Designing a minibinder against a Nocardioides Aha1-like domain

The site on this target mixes acidic side chains with small nonpolar ones and glycine-rich stretches of backbone. A binder therefore has to cover nonpolar surface without stranding charges or hydrogen-bonding groups away from water. The target is the Activator of Hsp90 ATPase homologue 1/2-like C-terminal domain-containing protein from Nocardioides, and the binder is a helical, arginine-rich miniprotein of 73 residues.

Target sequence: MDPIRNAFVVDATPALAFEVFTLGMGSWWDRAYTPDPDSFDGIAIVPEVGAPVAMVHGDSSYPFGNVTVWEPGARYAQTFWLAMDPAHPSTLEVTFTGTDAGTRVEFEHGGWNDDNASYREKYGDWSLLLDRYRAAVAETG

Starting binder: RRRSRRLLRRLPRNVRLQFRFMRRRVRGAGRRTTRRFRRVFRVFERAYLEQLPDDEKPDARRVFRRVERALFR

Computed backbone of the complex, before any changes:
């Protein structure tokens, strides 16, 4: 089953595009796509392979993935189980490639298999979330 | 100040970059935004410390406390 794909260009360096995507994820993430929109404070990511990626709601932590790739300015990846069975996670992968027009950002939500494929249809709104990311890059730059 | 700088350099570069990012976002921010970043900072600290060997946790905790005071006055 094919990954859900989004690609676009941002007017920023690859380093800044990576930084806003990862370190700024909690700032551009839409609270409607969290366990509790009313208490959502942000997202904590320890920048080390194996480390948790977690929603922050007050003092509580709700992991929804683990970091699998941390290559500043080039590539970020994590496992992903928001709104799905954490025993059979999907994957997020994002690449950042410098161009004359800025940085090409290529986003994929993949890792679909027989054990998690039934969840794939839940994730039709990535373009809306990534529009928020694009706005965040424009505001930071 | 020399001891604090030596302790900070013991943290991974990517962790130190996270602190710089948070400083930029909190500088000039309102109280609500600052409280949200402080909550994120504390969850980040717990997750980072959990992965460290026990004998490294006290020094790292001291660095996190100093950074927290500097960021979230």
């Amino acid at each position: 089953m094919d990954p859900i794909r989004n690609a676009f260009v941002v007017d920023a360096t690859p380093a800044l595009a990576f930084e806003v995507f990862t370190l700024g994820m909690g700032s551009w993430w839409d609270r409607a796509y969290t366990p509790d929109p009313d208490s959502f404070d942000g997202i904590a990511i320890v920048p080390e392979v194996g480390a948790p990626v977690a929603m922050v709601h007050g003092d509580s932590s709700y992991p929804f993935g683990n970091v699998t790739v941390w290559e500043p300015g080039a590539r970020y990846a994590q496992t992903f189980w928001l709104a799905m069975d954490p025993a059979h996670p999907s994957t997020l992968e994002v690449t950042f490639t410098g161009t004359d027009a800025g940085t090409r950002v290529e986003f994929e939500h993949g890792g679909w298999n027989d054990d998690n494929a039934s969840y794939r249809e839940k994730y039709g709104d990535w373009s809306l979330l990534l529009d928020r990311y694009r706005a965040a890059v424009a505001e930071t730059g | 100040r020399r001891r604090s700088r030596r302790l900070l350099r013991r943290l991974p570069r990517n962790v130190r970059l996270q602190f710089r990012f948070m400083r930029r976002r909190v500088r000039g921010a309102g109280r609500r935004t600052t409280r949200r970043f402080r909550r994120v900072f504390r969850v980040f600290e717990r997750a980072y410390l959990e992965q460290l060997p026990d004998d490294e946790k006290p020094d790292a905790r001291r660095v996190f406390r100093r950074v927290e005071r500097a960021l979230f006055r």

Every structure described here, and every gain, loss or tie, comes from computation rather than measurement.

The starting binder meets the target with its second and third helices. On helix 2, N14 and V15 rest against target P47, F21 lies on a target helix, and R24 and R25 reach target E19 and S27. On helix 3, R36 and R39 pair with target D41, while V40, V43, F44, A47 and Y48 cover the neighbouring strands and loop.

Each variant is made from, and compared with, the best design so far, called the template. Target residues are always labelled as such, and all others belong to the binder.

1. Predicted affinity for the R25→M + R36→F + V40→L variant drops sharply. In the template, R25 on helix 2 hydrogen-bonds to target S27. On helix 3, R36 forms a salt bridge with target D41 despite lying near the positive target R31, and V40 sits against target G42, A44 and V56. The variant cannot be placed reliably on the target, so its contacts are unknown. Lost polar interactions and crowding by the longer leucine are both plausible causes, but the three substitutions cannot be judged separately. None is kept.

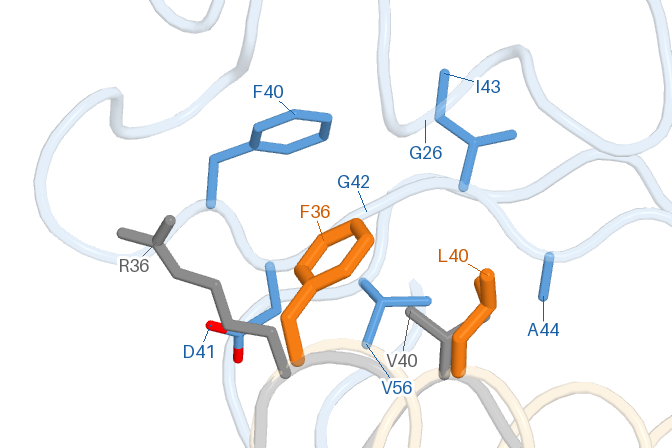
V40→L and R36→F, overlaid on the template's pose near target D41, G42, A44 and V56, with old side chains in gray, new ones in orange and target residues in blue. The close-ups each come from a single predicted structure, whose polar contacts are dashed; only those that persist from model to model count as bonds in the text.

2. V15→L yields a binder that, compared to the template, is predicted to grip the target far less firmly. V15, on helix 2, touches the ring of target P47 in a loop, whereas the leucine variant has no dependable binding arrangement. Both side chains are nonpolar, which suggests a problem of shape: leucine reaches farther and branches later than valine, and may not fit the same space. The template keeps V15.

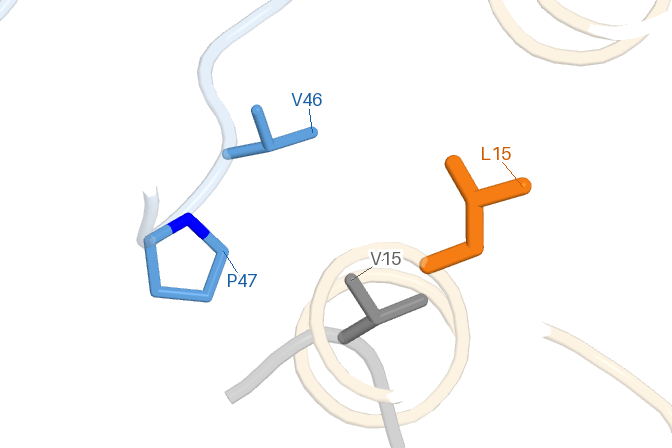
V15→L beside target V46 and P47.

3. Against the target, F21→N makes for a much worse binder in the prediction. The F21 ring on helix 2 spreads across target E19, L23 and G24. Of these, asparagine reaches only target L23, touching it and hydrogen-bonding to its backbone. Elsewhere, N14, Q18 and V40 pick up contacts with target W70, L23 and D41 respectively, while R46 loses its hydrogen bond to the backbone of target D59. The new interactions apparently cannot replace a broad nonpolar face lying on the target helix, and F21 stays.

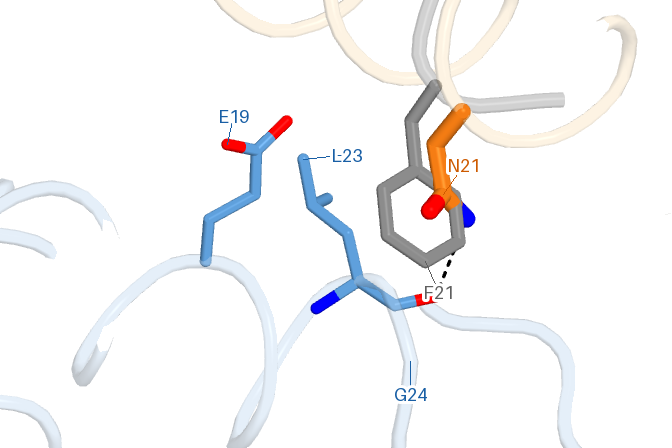
F21→N with target E19, L23 and G24.

4. In simulations of the complex, the N14→V variant binds far less favorably than the template. Valine at this helix 2 position still meets target P47, as asparagine does, but the binder shifts. V15 comes off target P47, and F21 leaves target E19 and L23 while gaining target V20. L7 and L17 now touch target E48 and L23 respectively. The cost probably lies in this rearrangement, which shows how a substitution can keep its own contact while disturbing others. N14 is retained.

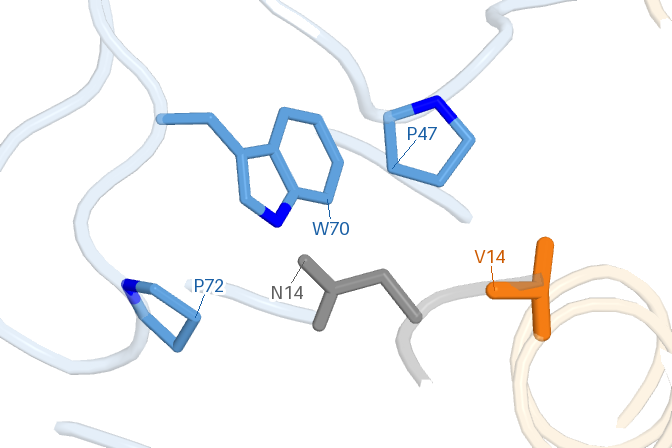
N14→V near target P47, W70 and P72.

5. Should F44→W be made, recognition of the target is expected to improve. F44, on helix 3, lies against target I45, V46 and P47. Tryptophan stays against target V46 and adds a hydrogen bond to the backbone of target I45. Its ring NH is a donor that phenylalanine lacks, so the likely benefit is satisfying a backbone carbonyl while still covering nonpolar surface. Q18 also gains contact with target L23 and P47, and V40 with target D41, although R36 loses its salt bridge to target D41 and V43 leaves target A44. This variant becomes the template.

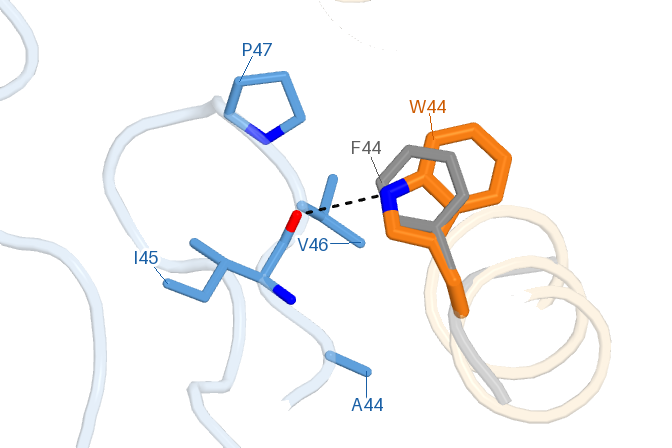
F44→W alongside target A44, I45, V46 and P47.

6. For the Q18→I + R25→Y + R36→L variant, predicted affinity goes down steeply. In the current template, Q18 on helix 2 touches target L23 and P47 and hydrogen-bonds to the backbone of target I45. R25 only grazes the target, and R36 rests on target D41 and bonds to its backbone. No trustworthy pose emerges for the variant. Isoleucine and leucine side chains cannot form hydrogen bonds, which may explain the loss, but no one substitution can be blamed. All three are discarded.

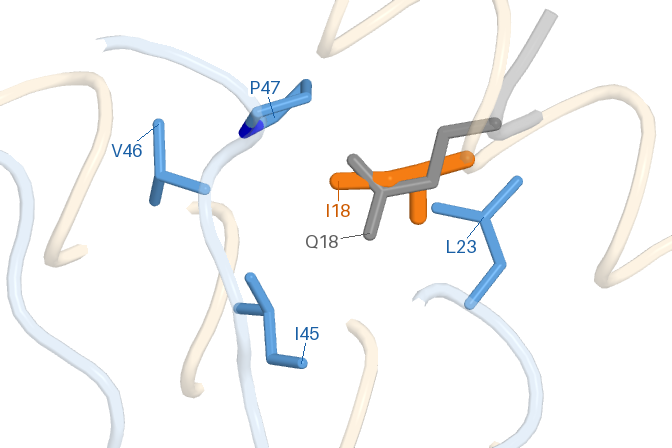
Q18→I, overlaid on the template's pose, with target L23, I45, V46 and P47.

7. D55→E yields a binder that is modelled to hold the target about as firmly as the template does. Position 55 is on helix 4, where neither residue makes lasting contact with the target. Lengthening this side chain while keeping its charge presumably leaves the interface alone. The template keeps D55.

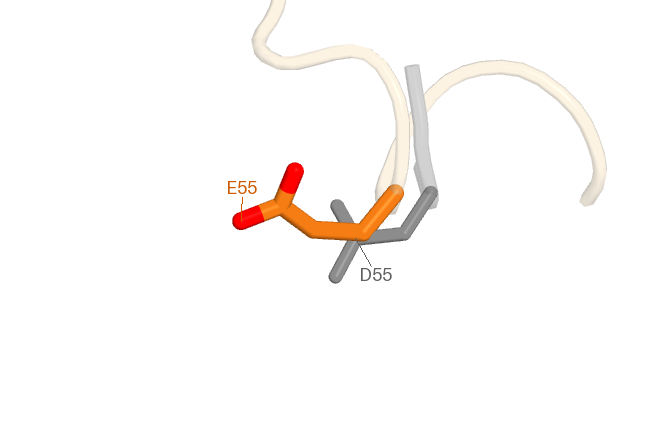
D55→E on binder helix 4, with no target residue near enough to draw.

8. A47→L + Q51→R + L71→I makes for a better predicted binder against the target. On helix 3, A47 only brushes target V46 and P52, whereas leucine settles against that proline. Q51 touches target A51. Arginine keeps this contact and adds a salt bridge to target E48 and hydrogen bonds to the backbone of target V49 and G50, a good match for its long, positive, donor-rich side chain. Position 71, on helix 4, has no persistent target contact before or after. The helix 3 changes are thus the likelier sources of the gain, though neither is tested alone. All three substitutions join W44 in the new template.

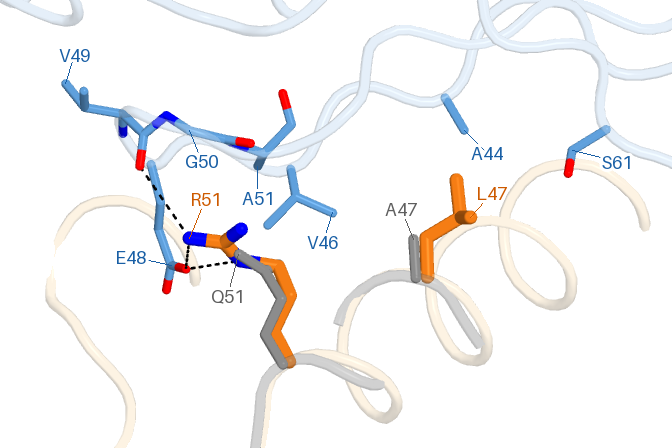
Q51→R and A47→L near target V46, E48, V49, G50 and A51.

9. In the modelled complex, the S4→F + L7→I + L52→I variant binds about as favorably as the template. Positions 4 and 7 are on helix 1 and position 52 is in a loop, and none engages the target consistently in either form. Even the large new ring seems to add nothing without a target surface to cover. These substitutions are not carried forward.

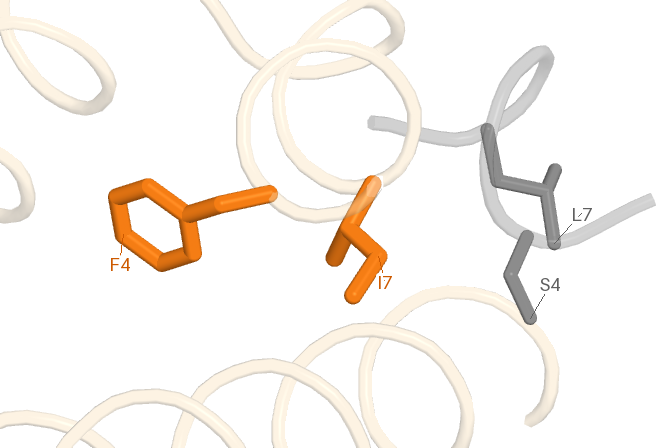
S4→F and L7→I, with the template overlaid on the variant's pose and no target residue within drawing range.

10. With R73→P, recognition of the target is predicted to continue essentially unaltered. This is the binder's last residue, and neither arginine nor proline holds on to the target there. Proline can break a helix, but in a terminal loop it probably has little structure to disturb. R73 remains.

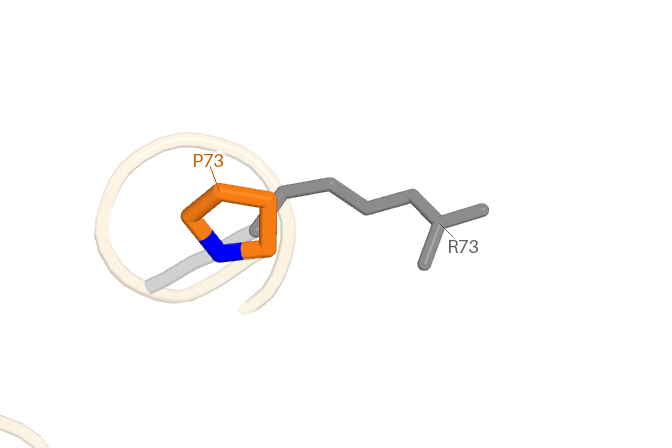
R73→P at the binder's C-terminus, too far from the target for any of its residues to appear.

11. Computed affinity for the D54→E variant stays about the same. Like its neighbour at position 55, this helix 4 residue has no stable partner on the target as either aspartate or glutamate. The tie fits a conservative change outside the interface, and the template is unchanged.

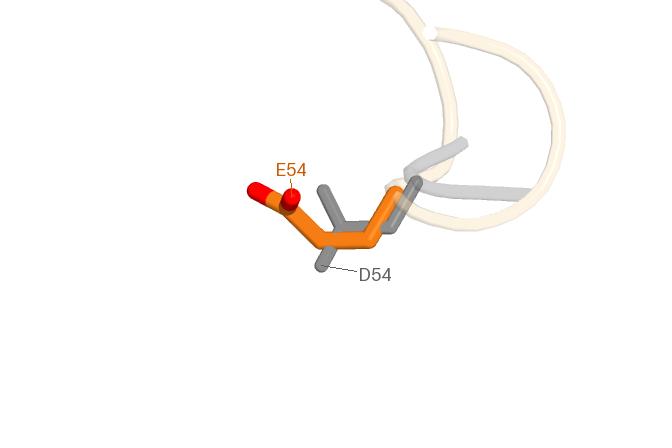
D54→E on binder helix 4, with no target residue close enough to show.

12. L17→T yields a binder whose predicted grip on the target roughly matches the template's. L17, on helix 2, just skims target L23, and threonine makes similarly glancing contact with target E19 and L23. The position appears to lie at the rim of the interface, where a smaller, more polar side chain gives up little. L17 stays.

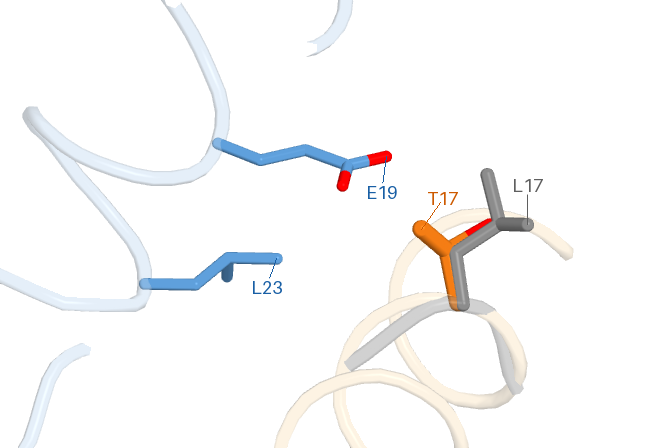
L17→T next to target E19 and L23.

13. Against the target, N14→M is predicted to make for a worse binder. Methionine keeps asparagine's contact with target P47 and extends to target W70 and P72, while W44 gains target A44. However, Q18 leaves target P47, V40 leaves target A44, and the salt bridge between R24 and target E19 breaks. As with valine, a nonpolar replacement at position 14 comes with losses elsewhere, which seem to outweigh its longer reach. It is not adopted.

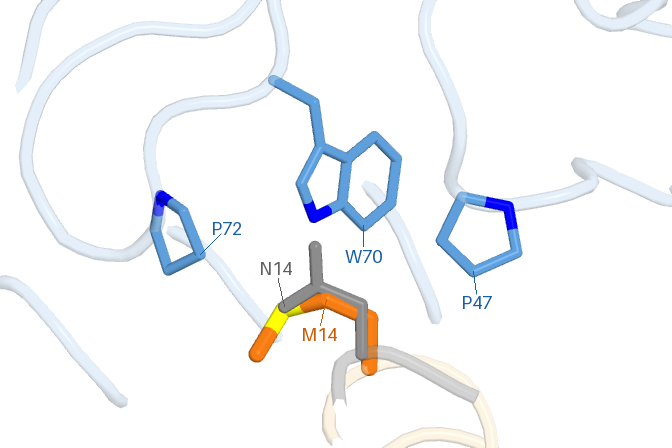
N14→M with target P47, W70 and P72.

14. In simulations, the R24→L + R25→A + V40→F variant binds much less favorably than the template. R24 pairs with target E19 and R25 hydrogen-bonds to target S27, but neither replacement stays in touch with the target. Phenylalanine at position 40 keeps valine's contacts with target G42, A44 and V56 and trades target D41 for target I43. W44 gains target A44, but Q18 loses target P47, F21 loses target E19, and R36 no longer bonds to the backbone of target D41. Missing polar links on helix 2, extra bulk under helix 3, or both could be responsible. The template stands.

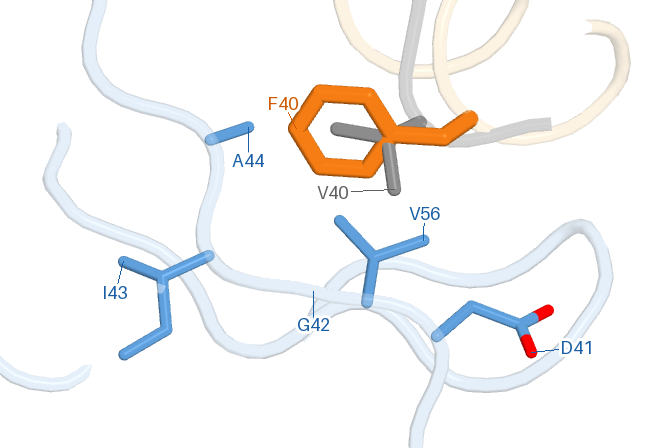
V40→F beside target D41, G42, I43, A44 and V56.

15. Should R46→N be made, predicted recognition of the target remains much as it is. R46, on helix 3, hydrogen-bonds to the backbone of target D59, while the shorter asparagine finds no regular partner. The contacts alone do not explain why losing this bond costs so little, though water may satisfy the target loop about equally well. R46 is kept.

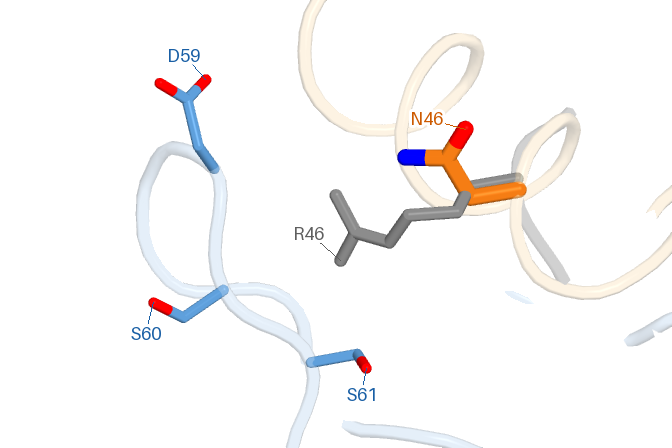
R46→N near target D59, S60 and S61.

16. Predicted affinity for the F21→L variant goes down. Leucine still meets target E19 and L23 but misses target G24, and R25 loses its hydrogen bond to target S27. Glycine leaves a flat opening on a helix, which an aromatic ring probably covers better than a branched side chain. Together with the larger loss for asparagine on an earlier template, this suggests that both nonpolar character and breadth matter here. F21 is retained.

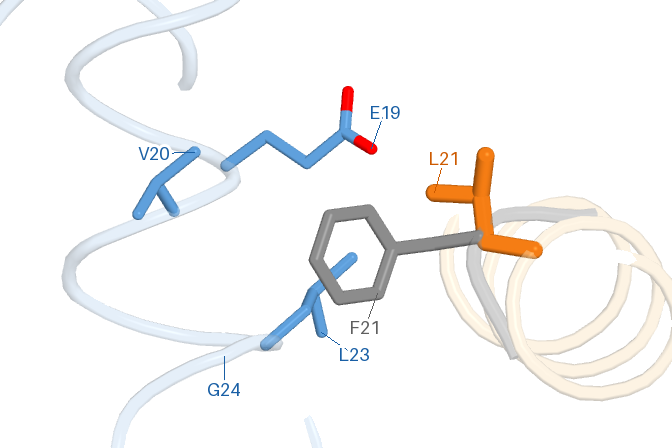
F21→L with target E19, V20, L23 and G24.

The best design overall is variant 8, which differs from the start by F44→W + A47→L + Q51→R + L71→I. It is predicted to bind better than the starting design, and its interface is modelled with confidence.

Final binder: RRRSRRLLRRLPRNVRLQFRFMRRRVRGAGRRTTRRFRRVFRVWERLYLERLPDDEKPDARRVFRRVERAIFR

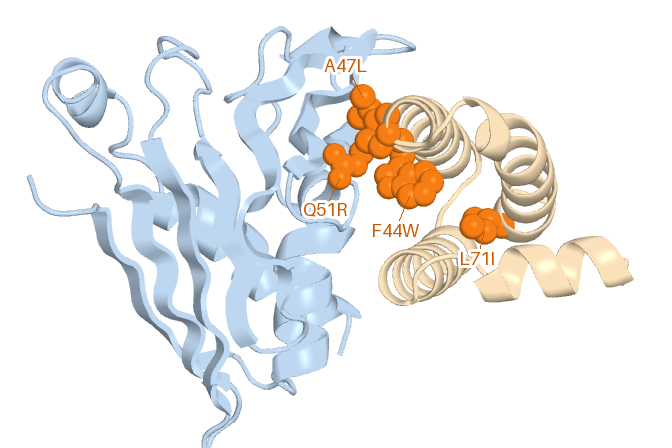
The final complex, with the target in pale blue, the binder in pale orange and the side chains that differ from the start as orange spheres.

On helix 2, the predictions favor a broad aromatic side chain at position 21, over target E19, L23 and G24, and the compact N14 and V15 beside target P47. On helix 3, they favor tryptophan at position 44, which covers target V46 and, like Q18, hydrogen-bonds to the backbone of target I45. They also favor, in combination, a nonpolar leucine at position 47 against target P52 and an arginine at position 51 reaching target E48 and the adjoining backbone.

Evidence from grouped substitutions, which is less specific, supports keeping the polar Q18, the arginines at positions 24, 25 and 36, and a small nonpolar side chain at position 40. The predictions argue against replacing several of these polar residues with hydrophobic ones, shrinking F21, lengthening V15 or making position 14 nonpolar. The substitutions tried at positions 17 and 46, and the variants altered only outside the interface, make little predicted difference.